Design review of an antibody Fv against acylphosphatase

The target is acylphosphatase from Bacillota.

Target sequence: MKRYNMIFKGRVQGVGFRYKSYLLANELGLTGDVNNLYDGDVELNIQGDREKIDLFLEKLAMDRFIRIDDIEIKEKELINNEEKFKLS

Starting Fv, with each chain numbered sequentially: VH: QVQLQESGAGLVKPSETLSLTCGVAGGAFGIFSYSWIRQPPGKGLEWIGEIDSGGSTNYNPSLKSRVTISVDTSKSQFSLKLSSVTAADTAVYYCARAPADKNGRSPLAYWGQGTLVTVSS VL: DIQMTQSPSILSASVGDRVTITCRASQSISDGLAWYQQKPGKAPTLVIEDASSLASGVPSRFSGTESGTEFTLTISSLQPDDFATYYCQQYYSYPLTFGQGTKLEIK

Predicted structure:
């Protein structure tokens, strides 16, 4: 069980990133949220099994319209009672 | 912040194998593609080859018979081996990372600092 | 292989000048071209991607344009920090290839 804050840089807004993250994270049993940032980046908080989080990133990067230039990752403390991955 | 760092022997004897490793820290490793580029002293840049997140490689045809690029995802590293070196292989060697883009190749946005490898007796 | 031919090899200019550096591809590469800046003893840094898009953190005095197989890097008002060697690179097809470089010297 791990939790991460991630800042995605690249062609990540206007390409369905948040919706695709929402669908994929919930399919994989991951919890958290996703938000567009003012500067064109996407902020994502994600919690769950580390292997599933790795798979989430791999599948998201295979999307036809998303280009990920970099991901800034910070490990965070687990949140109790977070039951789903939410759109914001 | 992602950081790329080349390491390996700085002196290699003629006819031997040049071996370098690029360590990747400060970000995700397994969704990007990675390249080796070299620059002989006082000269221009030459793309050696790349490896993508699935382990698929593409090599410069001018070097293809002598080049192996490999990846170790458990260590967040990728490597270069160049066999049968001569003085002409003396250069600064850079590792670099391109964005994750399913639709095509991308420019090299992040570079290591480079490491000089000298081929000399 | 796609050959990238840069001109001039050396460019001398004064602070405040508008300068242009040209790169010509031996065949069509669409917008699959980048410009890099390299200072002595340092790794190249990305300046322009996709022929005309400014890379993150690059000053707005840099711009790129394309016309057919001819690509230009323009610095609208040259600053002391812009002294460097500039390389174009195509990433349209394998093998990826660089131009031979343009050394920009401040007069």
């Amino acid at each position: 069980m791990k939790r991460y804050n991630m800042i995605f840089k690249g062609r990540v807004q206007g390409v369905g990133f948040r919706y695709k993250s929402y669908l994929l994270a919930n399919e994989l049993g991951l919890t958290g949220d996703v938000n567009n940032l003012y500067d064109g980046d996407v902020e994502l908080n994600i919690q769950g099994d580390r292997e599933k989080i790795d798979l989430f990133l791999e599948k998201l990067a295979m999307d036809r319209f998303i280009r990920i230039d970099d991901i800034e990752i910070k490990e965070k403390e687990l949140i109790n009672n977070e039951e789903k991955f939410k759109l914001s | 912040q992602v950081q790329l760092q080349e390491s390996g022997a700085g002196l290699v004897k003629p006819s031997e194998t040049l071996s370098l490793t690029c360590g990747v820290a400060g970000g995700a490793f397994g969704i990007f593609s990675y390249s080796w580029i070299r620059q002989p002293p006082g000269k221009g840049l030459e793309w050696i080859g790349e490896i993508d997140s699935g382990g698929s490689t593409n090599y410069n045809p001018s070097l293809k018979s002598r080049v192996t690029i490999s990846v170790d995802t458990s260590k967040s590293q990728f490597s270069l081996k160049l066999s049968s070196v001569t003085a002409a292989d003396t250069a600064v060697y850079y590792c670099a990372r391109a964005p994750a883009d399913k639709n095509g190749r991308s420019p090299l946005a992040y570079w290591g600092q480079g490491t000089l490898v000298t081929v000399s007796s | 292989d796609i050959q990238m031919t840069q001109s001039p090899s050396i460019l001398s200019a004064s602070v405040g000048d508008r300068v242009t550096i040209t790169c010509r591809a031996s065949q069509s590469i669409s917008d699959g071209l980048a410009w890099y800046q390299q200072k002595p003893g340092k790794a190249p840094t990305l300046v322009i991607e996709d022929a005309s898009s400014l890379a993150s953190g690059v000053p707005s005095r840099f711009s790129g344009t394309e016309s057919g197989t001819e690509f230009t890097l323009t610095i609208s008002s040259l600053q002391p920090d812009d002294f460097a060697t500039y390389y174009c690179q195509q990433y349209y097809s394998y093998p990826l290839t660089f131009g031979q470089g343009t050394k920009l010297e401040i007069k």

Every structure and binding outcome here is a computed prediction, not a measurement.

The heavy Ala100Ile mutant is predicted to bind about as well as the starting design, which remains the template, meaning the best design so far. In CDR-H3, Ala100 makes a backbone-to-backbone hydrogen bond with target Ile68. Isoleucine loses that bond and only grazes target Ala61, Met62 and Arg67. Heavy Pro99 and Asn103 also stop packing against target Asp69 and Arg64, respectively, while heavy Ile31 gains a contact with target Ile71 that may partly compensate.

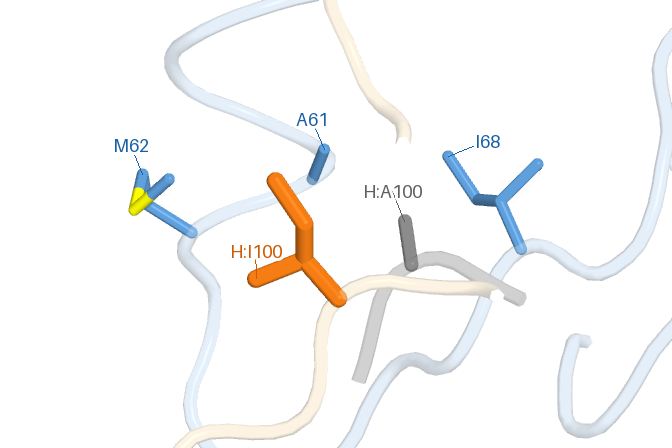
Heavy Ala100Ile, with the old side chain in gray, the new one in orange, and target Ala61, Met62 and Ile68 in blue. Dashes in these pictures mark polar contacts in a single prediction; the text goes by what most predictions agree on, which may be fewer bonds.

For predicted binding, heavy Ala100Met is detrimental. The hydrogen bond to target Ile68 can no longer be assessed, because the mutant has no reliable placement. A long, flexible side chain may be awkward so close to the target backbone, but no contacts confirm this.

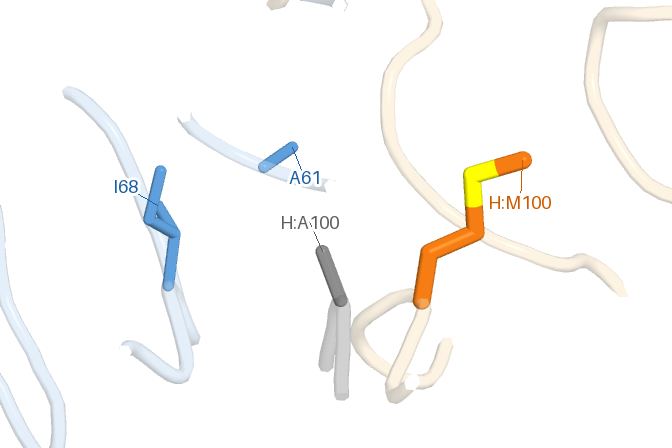
Heavy Ala100Met, shown with target Ala61 and Ile68.

What heavy Phe32His produces is far weaker predicted binding. This CDR-H1 phenylalanine lies along the target strand at Ile68, Asp69 and Asp70, and with histidine the complex cannot be modelled with confidence. Despite the nearby acids, the site seems to suit a broad nonpolar ring better than a smaller, polar one.

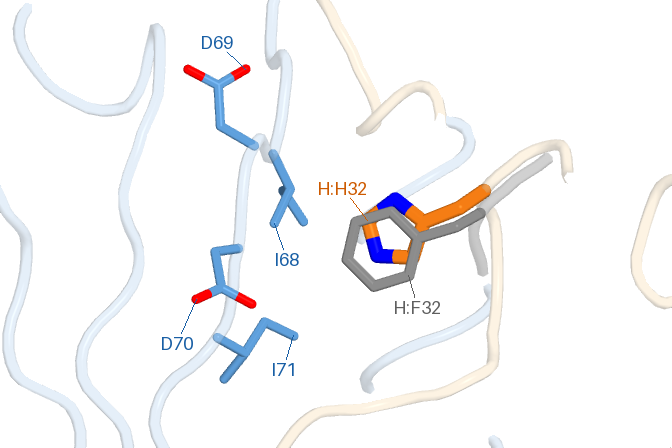
Heavy Phe32His, overlaid on the template's pose, with target Ile68, Asp69, Asp70 and Ile71.

With heavy Ala28Ile, computed binding improves greatly over the template. Alanine at this CDR-H1 position reaches only target Ile71, whereas isoleucine keeps that contact and extends to Ile73. The larger branched side chain probably buries more of the strand's hydrophobic face. This mutant becomes the template.

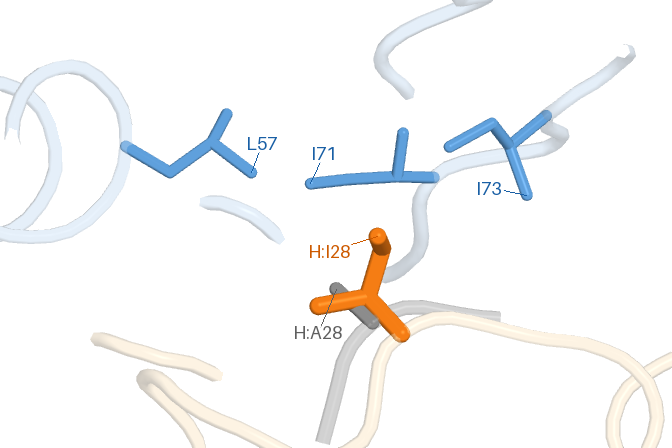
Heavy Ala28Ile, shown with target Leu57, Ile71 and Ile73.

Checked in silico, heavy Arg97Gln looks like a major downgrade. At the base of CDR-H3, Arg97 forms a salt bridge with target Asp70 and a hydrogen bond to the backbone of target Asp69. Glutamine is shorter and has no charge to pair with the aspartate, which may be why no dependable pose emerges.

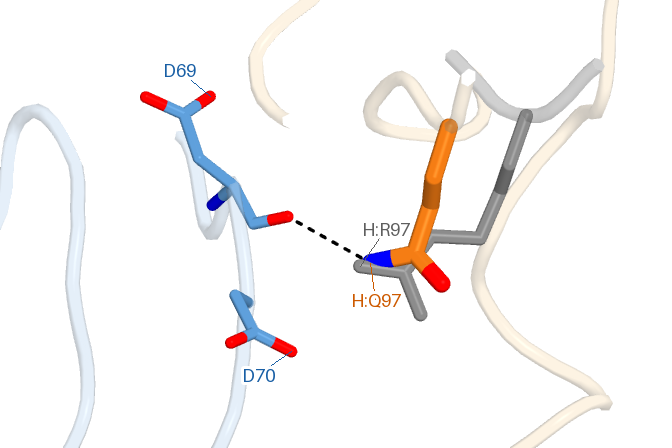
Heavy Arg97Gln, shown with target Asp69 and Asp70.

With heavy Arg97His, the Fv is expected to grip the target far less well. Arginine's bonds to target Asp69 and Asp70 again give way to an uncertain placement. Histidine is mostly uncharged at neutral pH and probably lacks the reach to stand in for arginine.

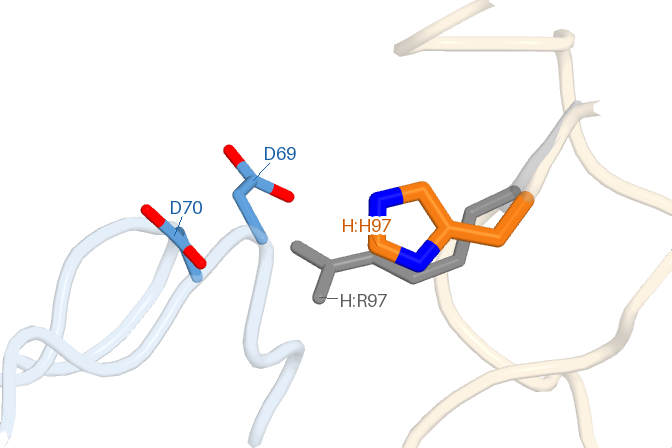
Heavy Arg97His, overlaid on the template's pose, with target Asp69 and Asp70.

The heavy Ile28Arg mutant falls far short of the template in predicted binding. Packing against target Ile71 and Ile73 disappears. The arginine instead hydrogen-bonds with target Arg50 through a backbone group, bringing like charges close together, while heavy Phe29 picks up target Tyr4, Met6 and Arg50. These new contacts apparently cannot repay the lost hydrophobic packing and the likely repulsion.

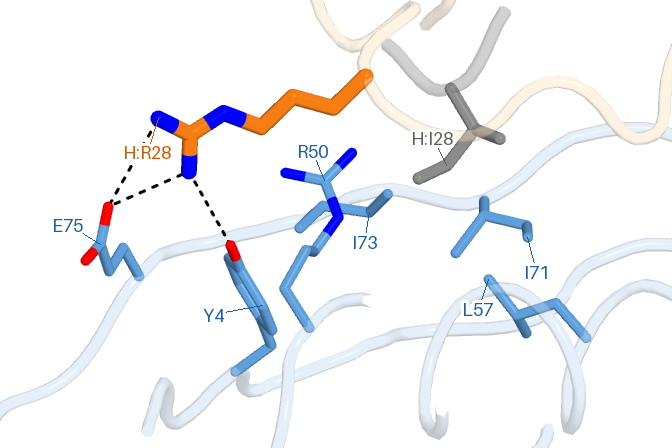
Heavy Ile28Arg, shown with target Tyr4, Arg50, Leu57, Ile71, Ile73 and Glu75.

For modelled binding, heavy Ala109Leu is strongly beneficial. The CDR-H3 alanine has no consistent contact with the target, but leucine reaches target Asp69. Heavy Val2, in the framework, also recovers the contact with target Asp70 that it has in the starting design. Leucine plausibly fills spare room beside the strand, where even an aspartate offers surface to pack against. The mutation joins Ile28 in the template.

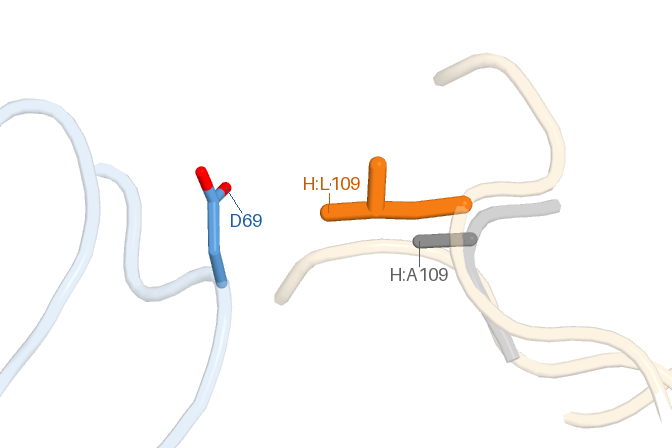
Heavy Ala109Leu, shown with target Asp69.

Heavy Tyr110Trp produces weaker predicted binding. Tyrosine at this end of CDR-H3 rests against target Asp70. Tryptophan covers both Asp69 and Asp70, but heavy Val2 loses its contact with the latter. The bigger ring may crowd its neighbours at a cost that outweighs its wider reach.

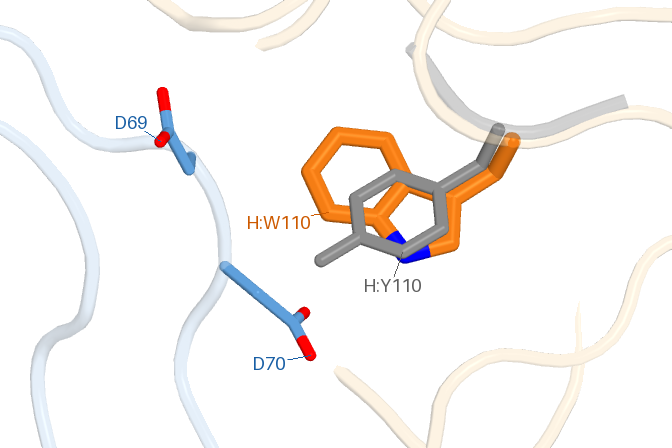
Heavy Tyr110Trp, shown with target Asp69 and Asp70.

With heavy Pro99Leu, computed binding deteriorates sharply. Proline in CDR-H3 sits against target Arg67 and Asp69, whereas the mutant adopts a different pose, with leucine against target Tyr4, Arg50 and Asp54. Proline restricts the backbone, so replacing it may disturb the loop shape that fits the original site.

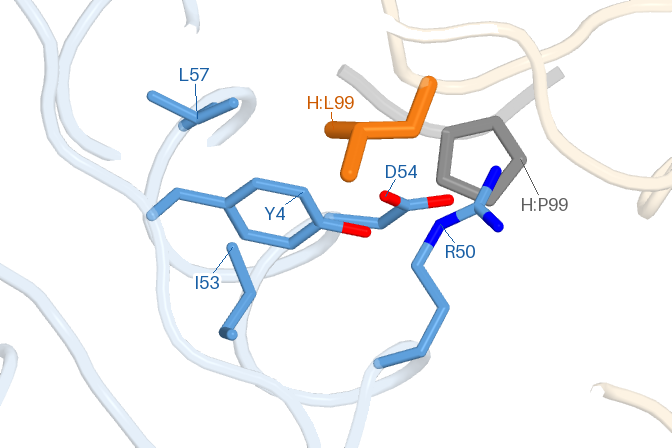
Heavy Pro99Leu, with the template overlaid on the mutant's pose, beside target Tyr4, Arg50, Ile53, Asp54 and Leu57.

In silico, heavy Pro99Thr looks like a severe downgrade. No trustworthy arrangement replaces proline's packing against target Arg67 and Asp69. Threonine is close to proline in size, which suggests that the ring matters more than bulk.

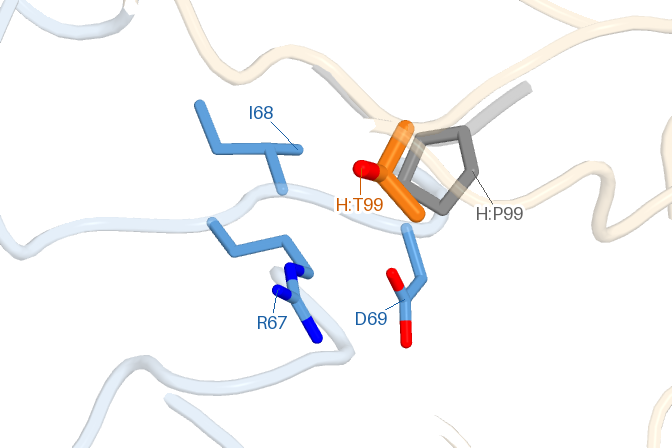
Heavy Pro99Thr, shown with target Arg67, Ile68 and Asp69.

With heavy Pro99Gln, the Fv is predicted to hold the target far more weakly. Its position is uncertain, leaving no clear counterpart to the contacts with target Arg67 and Asp69. Hydrophobic, small polar and long polar replacements all fare badly, consistent with a structural role for proline.

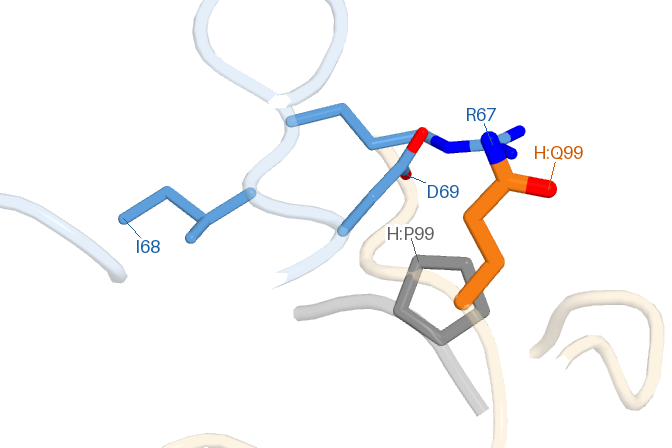
Heavy Pro99Gln, overlaid on the template's pose, with target Arg67, Ile68 and Asp69.

The heavy Arg97Lys mutant underperforms the template in modelled binding. Lysine keeps both the salt bridge to target Asp70 and the hydrogen bond to the Asp69 backbone. Heavy Ile28 even gains a backbone-to-backbone hydrogen bond with target Ile71, and heavy Phe32 regains contact with target Asp70, so the contacts do not explain the decline. Retained charge probably makes it milder than with glutamine or histidine, while arginine's flat guanidinium group may offer better geometry.

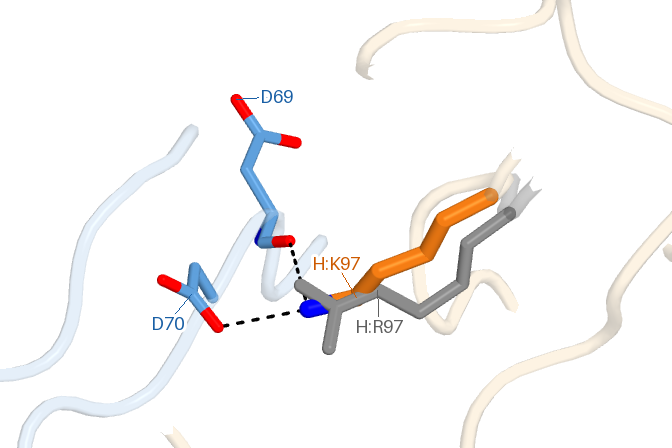
Heavy Arg97Lys, shown with target Asp69 and Asp70.

For predicted binding, heavy Lys102Tyr is essentially neutral. Either side chain at this CDR-H3 position leans on Met62 in the target helix. An aromatic ring seems to serve as well as lysine's aliphatic stem, with the charge contributing little. The template keeps lysine.

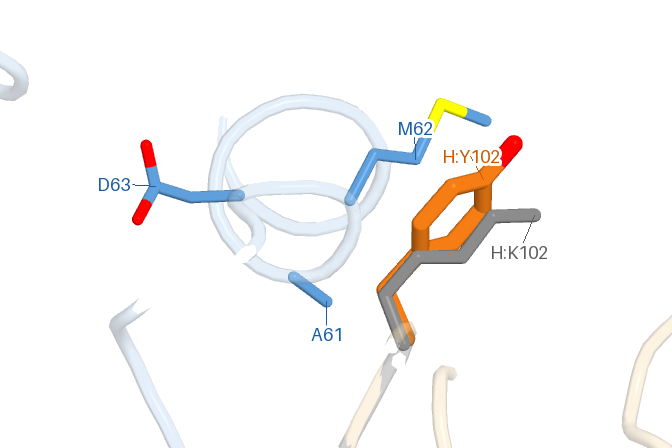
Heavy Lys102Tyr, shown with target Ala61, Met62 and Asp63.

What heavy Phe32Lys yields is much weaker computed binding. Phenylalanine in the current template packs against target Ile68 and Asp69, while the lysine mutant cannot be placed reliably. As with histidine, a polar side chain appears to be a poor substitute for the nonpolar ring, even when its charge complements nearby aspartates.

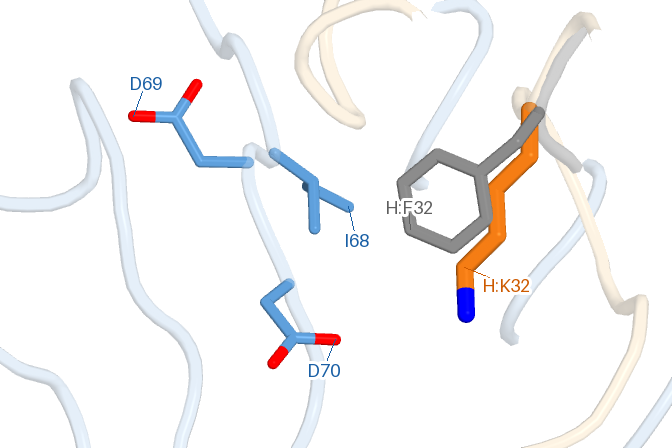
Heavy Phe32Lys, overlaid on the template's pose, with target Ile68, Asp69 and Asp70.

With heavy Ala100Glu, predicted binding stays about level with the template. The backbone hydrogen bond to target Ile68 is lost, and glutamate only brushes target Arg67 without forming a salt bridge. Heavy Lys102 gains packing against target Arg64, perhaps offsetting the loss. Alanine stays in the template.

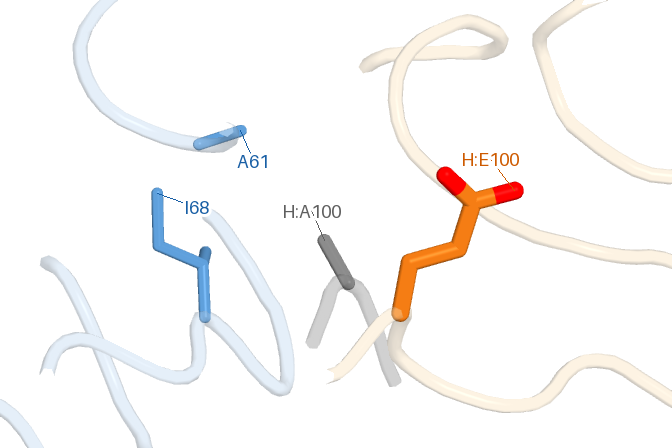
Heavy Ala100Glu, shown with target Ala61 and Ile68.

Checked computationally, heavy Gly30Ile looks like an upgrade. Glycine at this CDR-H1 position makes no lasting contact, whereas isoleucine lies against Asp54, Leu57 and Glu58 on the target helix. It probably covers the leucine and the nonpolar stems of the acids, widening the patch held by heavy Ile31. The mutation is carried forward.

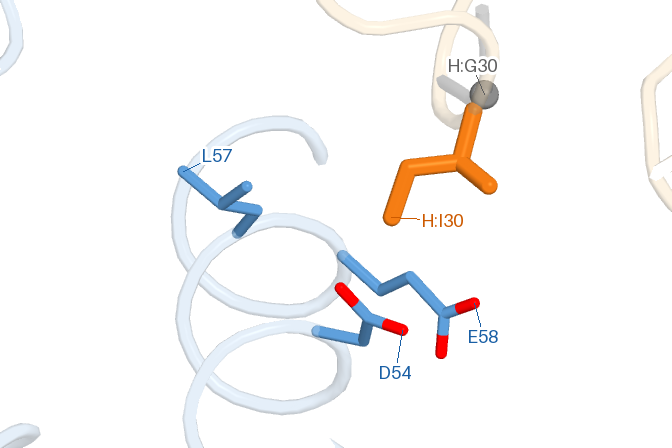
Heavy Gly30Ile, shown with target Asp54, Leu57 and Glu58.

The best design overall combines heavy Ala28Ile, Gly30Ile and Ala109Leu with an unchanged light chain. It is predicted to bind far better than the starting Fv, and its interface is modelled with confidence.

Final sequence: VH: QVQLQESGAGLVKPSETLSLTCGVAGGIFIIFSYSWIRQPPGKGLEWIGEIDSGGSTNYNPSLKSRVTISVDTSKSQFSLKLSSVTAADTAVYYCARAPADKNGRSPLLYWGQGTLVTVSS VL: DIQMTQSPSILSASVGDRVTITCRASQSISDGLAWYQQKPGKAPTLVIEDASSLASGVPSRFSGTESGTEFTLTISSLQPDDFATYYCQQYYSYPLTFGQGTKLEIK

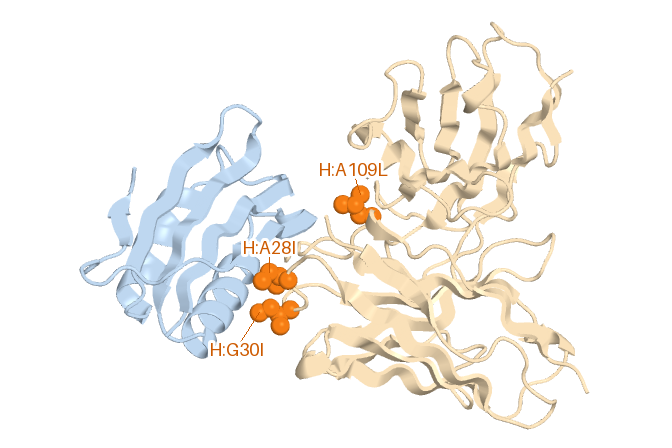
The whole final complex, with the target in pale blue, the Fv in pale orange and the side chains that differ from the start as orange spheres.

The predictions favor a binder that covers the target strand from Arg67 to Ile73 and the neighbouring helix, mainly through its heavy chain. In CDR-H1 they favor hydrophobic side chains: Ile28 against target Leu57, Ile71 and Ile73, Ile30 along the helix, and Phe32 over target Ile68 and Asp69. In CDR-H3 they favor Arg97 for its bonds to target Asp69 and Asp70, Pro99 probably for loop shape, and Leu109 and Tyr110 for packing against those same aspartates. Each predicted gain comes from replacing alanine or glycine with a larger aliphatic residue that reaches more of the target.

That approach does not help at heavy position 100, where isoleucine and glutamate merely match alanine, and heavy position 102 does about equally well with lysine or tyrosine. The modelled interface also includes salt bridges from heavy Asp101 to target Arg11 and from light Glu49 to target Arg67, a hydrogen bond from heavy Asn103 to the backbone of target Arg64, and packing by heavy Val2 and Ile31, although no mutant tests these residues directly. In the heavy chain, the predictions argue against arginine at 28, polar or charged replacements for Phe32, methionine at 100, tryptophan at 110, and replacing either Pro99 or Arg97, even when lysine preserves the arginine's charge.